User: The target is the bacterial response regulator ArlR: MKKILLIEDERNLHKVLNDYLQGEEIEIISAFDGEEGIKKAKELKPDVVILDLVLPKIQGMDVLRELKKDEVTKHIPIIIFTNLHDFNAIQESVECGVNCYLLKSDYKIEDLLKRVKQVIK

The starting minibinder is: GKSKKEKEDEYYKQLEKIIEKLAKESEKQAEEKEKNGEEFLYIDFGGILKRIREQPIKDVIKFFLSMAKFLGNKEAYNLAKEIEKEAQ

Model: Every structure and binding outcome here is predicted, and none is measured.

User: If the binder's second helix takes G to Y at position 47 and R to Q at position 51, is predicted binding stronger or weaker?

Model: Weaker, with no reliable placement on the target. The binder's R51 lies against the target's H85 and L103, hydrogen-bonds to S105 and forms a salt bridge with D106. Glutamine cannot keep that bridge, and tyrosine may crowd L103 and D106, which glycine only grazes. The starting design remains the parent for the next candidate.

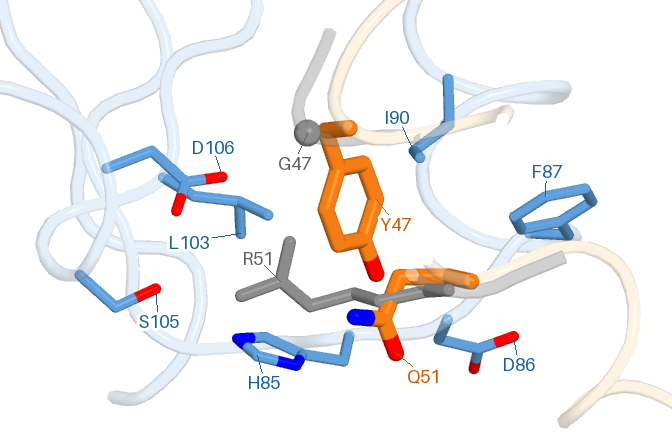
G to Y at position 47 and R to Q at position 51 near the target's H85, L103 and D106, with old side chains gray, new ones orange and target residues blue. Each close-up shows one of several predicted models, with close polar atoms joined by dashes; the text follows the consensus of the predictions, so the two can differ.

User: What's the predicted verdict on Y to K at position 42, K to A at position 62 and M to L at position 67?

Model: Unfavorable: binding looks weaker and the pose is uncertain, so the parent stays. The binder's loop residue Y42 pairs its backbone with the target's N99 and Y101, while its ring meets C100 and R115. Lysine would put a positive charge beside that arginine, a plausible cost, though the two third-helix swaps could contribute.

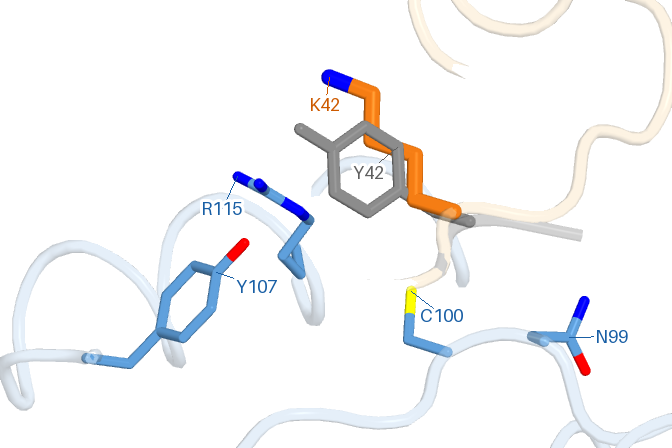
Y to K at position 42, with the target's N99, C100 and R115.

User: Do F to P at position 40 and S to K at position 66 favor or disfavor modelled binding?

Model: They disfavor it, leaving no dependable pose, and are dropped. In the binder, F40 makes a backbone hydrogen bond from the loop to the target's N99, and S66 on the third helix bonds to the target's Q91. Proline restricts the backbone and lysine is much longer than serine, but their effects cannot be separated here.

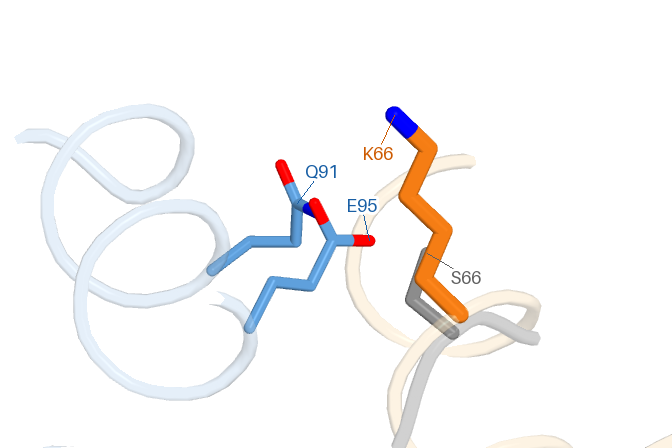
S to K at position 66, with the target's Q91 and E95.

User: With I to K at position 48, R to G at position 51 and F to L at position 63, would you expect stronger or weaker binding?

Model: Neither; it is predicted to be comparable, and the parent stands. The binder's position 48 gives up the target's F87 and I90, and position 51 loses its salt bridge, while L63 keeps F87 and I90 and adds Q91. The pose shifts, perhaps compensating: the binder's D44 now pairs with the target's R115, and its F45 reaches I90.

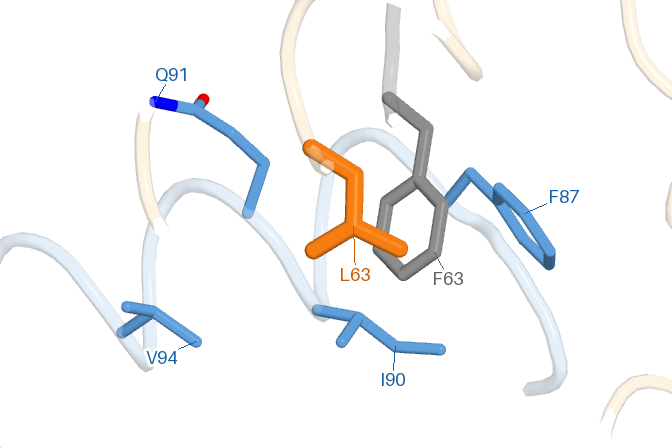
F to L at position 63, with the target's F87, I90 and Q91.

User: How do the predictions judge R to H at position 51, S to V at position 66 and M to L at position 67?

Model: Favorably: binding is modelled as stronger, and this candidate becomes the parent. The binder's V66 trades serine's hydrogen bond for contact across the target's Q91, V94 and E95, and a small hydrophobic group plausibly suits that helix face. Its H51 keeps only the target's H85, and L67 loses methionine's contact with V94. No single swap can take the credit.

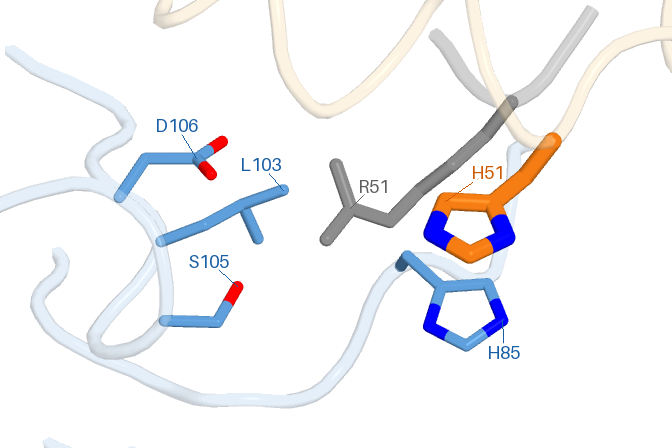
R to H at position 51, with the target's H85, L103 and D106.

User: Comment on whether D to P at position 44, K to R at position 62 and F to R at position 70 favor modelled binding.

Model: They disfavor it, so the parent is unchanged. The binder's loop residue D44 hydrogen-bonds to the backbones of the target's Y101 and L103; proline loses both bonds, though it touches L102 and Y107. On the binder's third helix, R62 nearly leaves the target's Q91, and R70 replaces a hydrophobic contact with V94 by a bond to its backbone. The binder's L41 also loses the target's V94 and V98, suggesting a loosened loop.

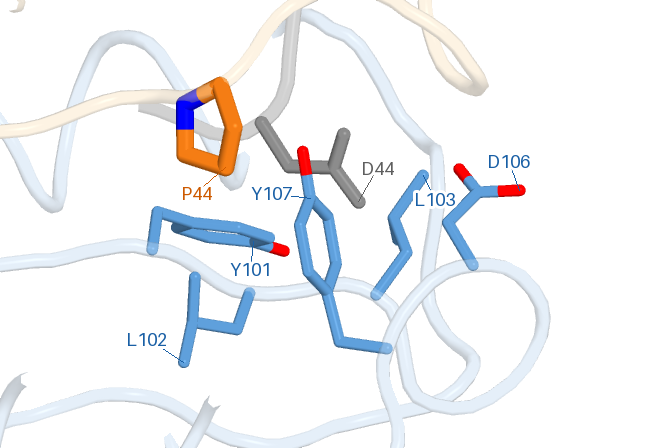
D to P at position 44, with the target's Y101, L103 and Y107.

User: Would E to T at position 34, E to L at position 54 and Q to R at position 55 give a stronger or weaker predicted binder?

Model: Much weaker, without a trustworthy pose, so none is kept. The binder's Q55, just past the second helix, rests against the target's F87 and bonds to its backbone, a fit arginine may not reproduce. Threonine may also be too short for the bond from the binder's first-helix E34 to the target's Q118. Position 54 hardly contacts the target.

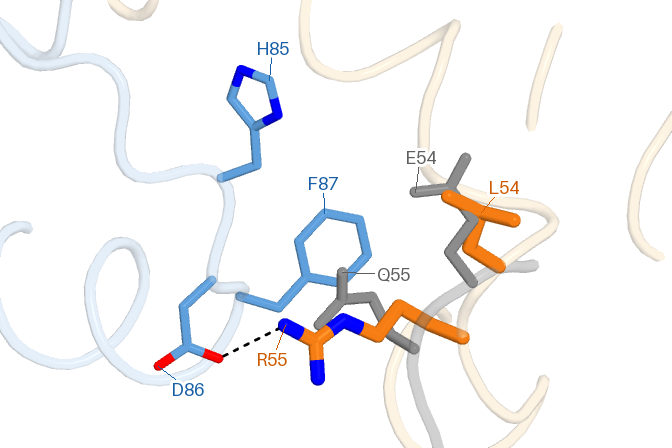
Q to R at position 55 and E to L at position 54, with the target's H85, D86 and F87.

User: What's the modelled verdict on D to A at position 44, I to L at position 52 and Q to E at position 55?

Model: Very unfavorable: far weaker predicted binding and no settled pose. The parent stays. Alanine removes the polar side chain beside the target's L103 and Y107. The other swaps both border the target's F87, reshaping a hydrophobic contact and replacing a hydrogen-bond-donating amide with an acid. Any of these could matter.

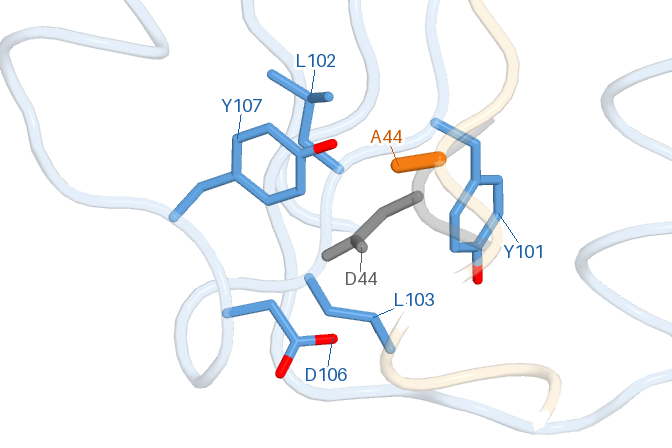
D to A at position 44, with the target's Y101, L103 and Y107.

User: Are L to V at position 41, Y to H at position 42 and I to L at position 52 expected to favor binding?

Model: They strongly disfavor it in the prediction, which cannot place the binder reliably, and are discarded. The binder's L41 covers the target's V94, V98 and N99, and its Y42 covers C100 and R115. Smaller side chains may leave this loop poorly supported, though the change beside the target's F87 clouds that reading.

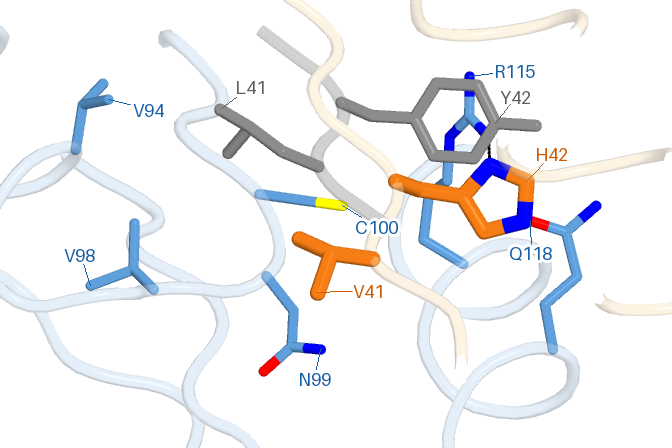
Y to H at position 42 and L to V at position 41, with the target's V94, N99, C100 and R115.

User: Is predicted binding stronger or weaker after E to L at position 34, K to R at position 62 and F to Y at position 63?

Model: Far weaker, and the pose is unresolved, so the parent holds. The binder's F63 nestles against the target's F87, I90 and Q91, where an added hydroxyl could be hard to accommodate. Leucine also cannot make the hydrogen bond to the target's Q118, and arginine alters a contact with Q91.

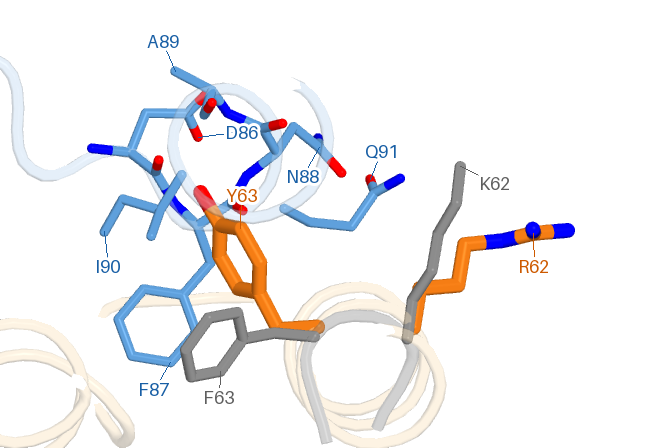
F to Y at position 63 and K to R at position 62, laid onto the parent's pose, with the target's F87, I90 and Q91.

User: What's the computed verdict on L to V at position 41, I to V at position 43 and F to M at position 63?

Model: Unfavorable: weaker predicted binding, and no change of parent. The binder's V41 loses the target's V94 and only skims V98 and N99, while V43 is as peripheral as isoleucine. Its M63 keeps the target's F87 and I90 but loses Q91, and its Q55 no longer bonds to F87. Thinner coverage may explain the decline.

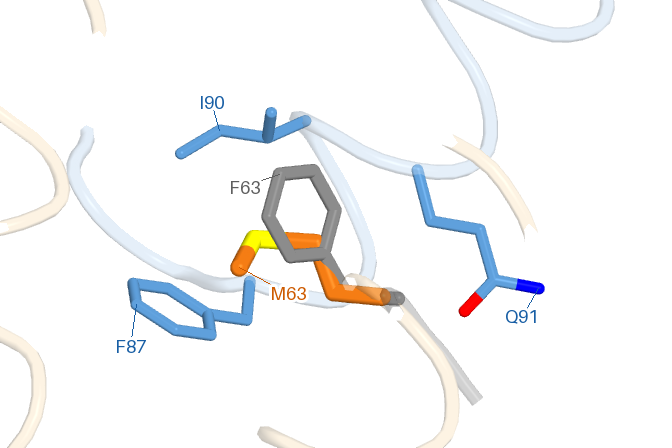
F to M at position 63, with the target's F87, I90 and Q91.

User: Do E to L at position 34 and V to Q at position 66 help or hinder modelled binding?

Model: They hinder it and are not kept. The binder's L34 still touches the target's Q118, without the hydrogen bond. Its Q66 bonds to the target's Q91 but abandons V94 and E95. Like serine, it offers a polar contact, which seems a poor exchange for valine's broader coverage.

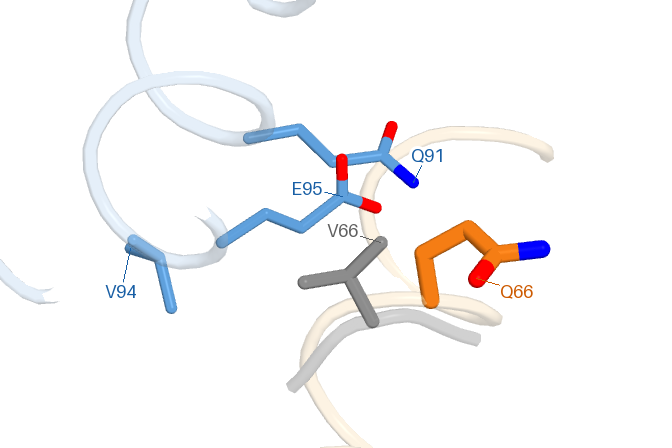
V to Q at position 66, with the target's Q91, V94 and E95.

User: With Q to H at position 55 and D to G at position 59, would you predict a stronger or weaker binder?

Model: Much weaker, with no credible pose; the parent remains. Histidine may miss glutamine's bond to the backbone of the target's F87. Glycine removes the binder's hydrogen bond to the target's N88 and may destabilize the third helix. Relieving the charge repulsion from the target's D86 apparently does not make up for this.

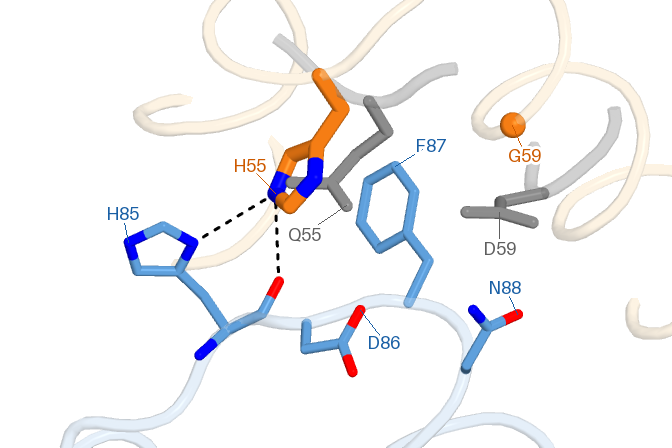
Q to H at position 55 and D to G at position 59, with the target's D86, F87 and N88.

User: What's the predicted verdict on E to N at position 34 and H to L at position 51?

Model: Unfavorable: binding looks weaker, so both are dropped. The binder's L51 adds the target's F87 to its contact with H85, but the shorter N34 scarcely reaches the target's Q118. The binder's Q55 also loses its bond to F87, and the lost hydrogen bonds may outweigh the hydrophobic gain.

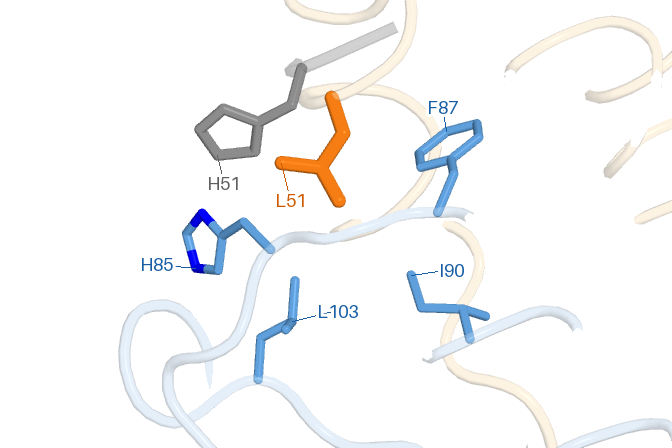
H to L at position 51, with the target's H85 and F87.

User: Comment on how I to E at position 48, D to N at position 59 and K to Q at position 62 affect predicted binding.

Model: They disfavor it heavily, with no convincing pose, and the parent stays. The binder's I48 sits among the target's hydrophobic F87, I90 and L103, an awkward place for an acid. Lysine is tolerated there in an earlier, shifted pose, so charge alone is not the explanation, and the swaps beside the target's N88 and Q91 may contribute.

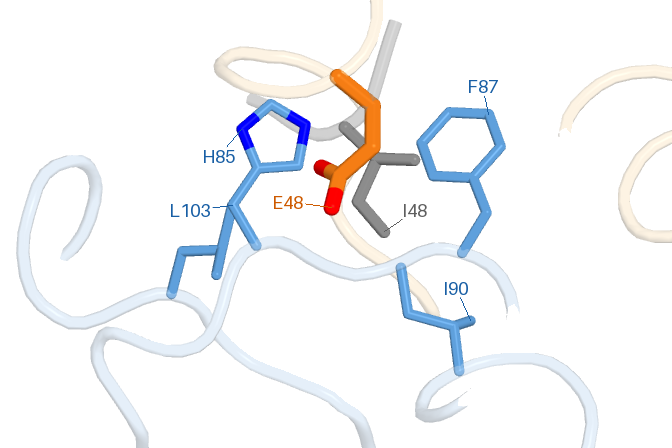
I to E at position 48, with the target's F87, I90 and L103.

User: Would G to H at position 47, F to L at position 63 and F to K at position 70 strengthen or weaken modelled binding?

Model: Strengthen it, making this candidate the parent. The binder's H47 lies against the target's L103, replacing glycine's backbone bond to D106. Its L63 retains the target's F87, I90 and Q91, and K70 retains V94, so neither ring seems necessary. The binder's I43 and L67 also reach V94. Closer packing may offset the loss of its D44 backbone bond to Y101 and its K50 salt bridge to D106.

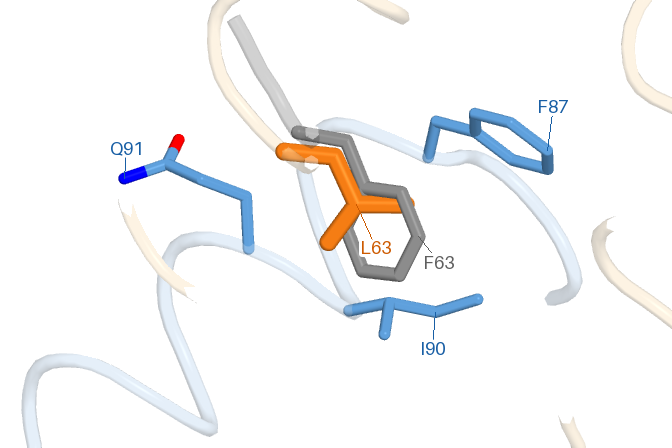
F to L at position 63, with the target's F87, I90 and Q91.

User: What's the computed verdict on D to N at position 44 and D to N at position 59?

Model: Indifferent: no real change in predicted binding, so the parent is retained. The binder's N44 turns a repulsion from the target's D106 into a hydrogen bond and keeps Y107. Its N59 touches the target's N88 but no longer bonds to it. Gain and loss may cancel.

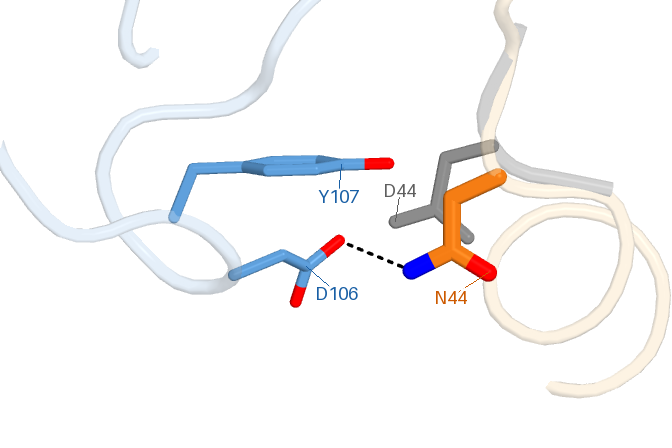
D to N at position 44, with the target's D106 and Y107.

User: Do F to P at position 40 and I to V at position 52 favor or disfavor predicted binding?

Model: They favor it greatly, and this becomes the parent. The binder's P40 gives up the target's Q118, but its neighbors E39 and L41 now meet the target's N99, E39 through a hydrogen bond. Its V52, like isoleucine, only brushes the target's F87. Proline may reshape the loop usefully, though it fares poorly earlier, in another parent and paired with lysine at position 66. The contacts do not explain so large a gain.

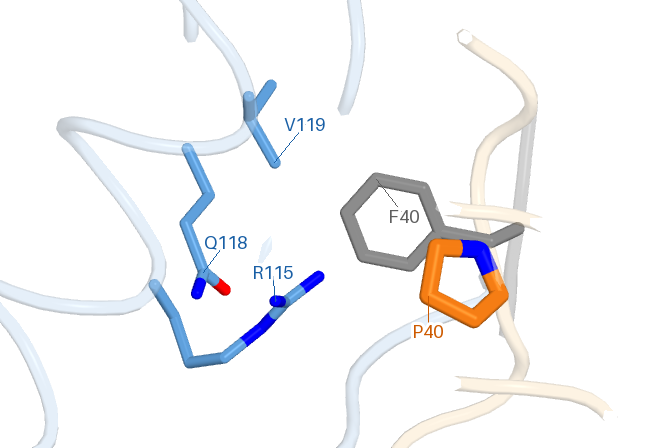
F to P at position 40, with the target's R115, Q118 and V119.

User: After E to D at position 39, I to M at position 43 and D to S at position 59, is binding predicted to be stronger or weaker?

Model: Far weaker, so the parent stays. The binder's shorter D39 loses the target's N99, and its K70 loses a hydrogen bond to the same residue. Its M43 moves from the target's Y101 to V94, and S59 bonds to N88. New bonds to the target's D106 and Y107 do not compensate, which suggests that the hold on N99 matters.

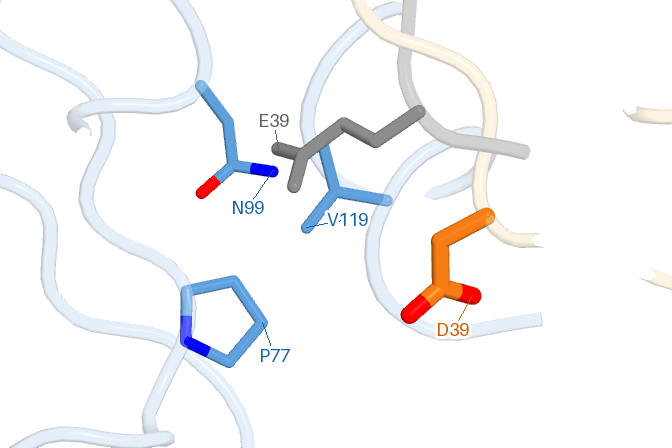
E to D at position 39, with the target's P77, N99 and V119.

User: Which design is best overall, and what does this target want?

Model: The best carries P40, H47, H51, V52, L63, V66, L67 and K70, with a confidently modelled interface and far stronger predicted binding than the start: GKSKKEKEDEYYKQLEKIIEKLAKESEKQAEEKEKNGEEPLYIDFGHILKHVREQPIKDVIKLFLVLAKKLGNKEAYNLAKEIEKEAQ

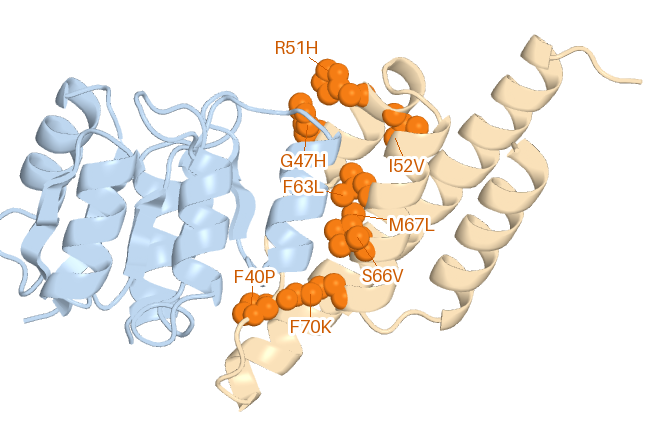
The final complex, with the target pale blue, the binder pale orange and side chains that differ from the start as orange spheres.

The predictions favor surrounding the target's F87 with the binder's I48, H51, Q55, V60 and L63. Along the target's I90, Q91, V94 and E95, they favor modest hydrophobic side chains, leucine at binder position 63 and valine at 66. The binder's H47 covers the target's H85 and L103.

They also favor a loop that pairs with the target's strand edge. The binder's Y42 bonds to the backbones of the target's N99 and Y101 and lays its ring against C100 and R115. Following it, I43 meets the target's Y101, and aspartate or asparagine at position 44 meets Y107. The target's N99 suits long polar partners, the binder's E39 and K70, with L41 alongside.

The changes to avoid are shortening binder positions 39 or 41, replacing Y42 or Q55, and introducing an acid at 48, tyrosine at 63 or a long polar side chain at 66. Each appears only alongside other swaps, so these cautions are inferences from the predictions.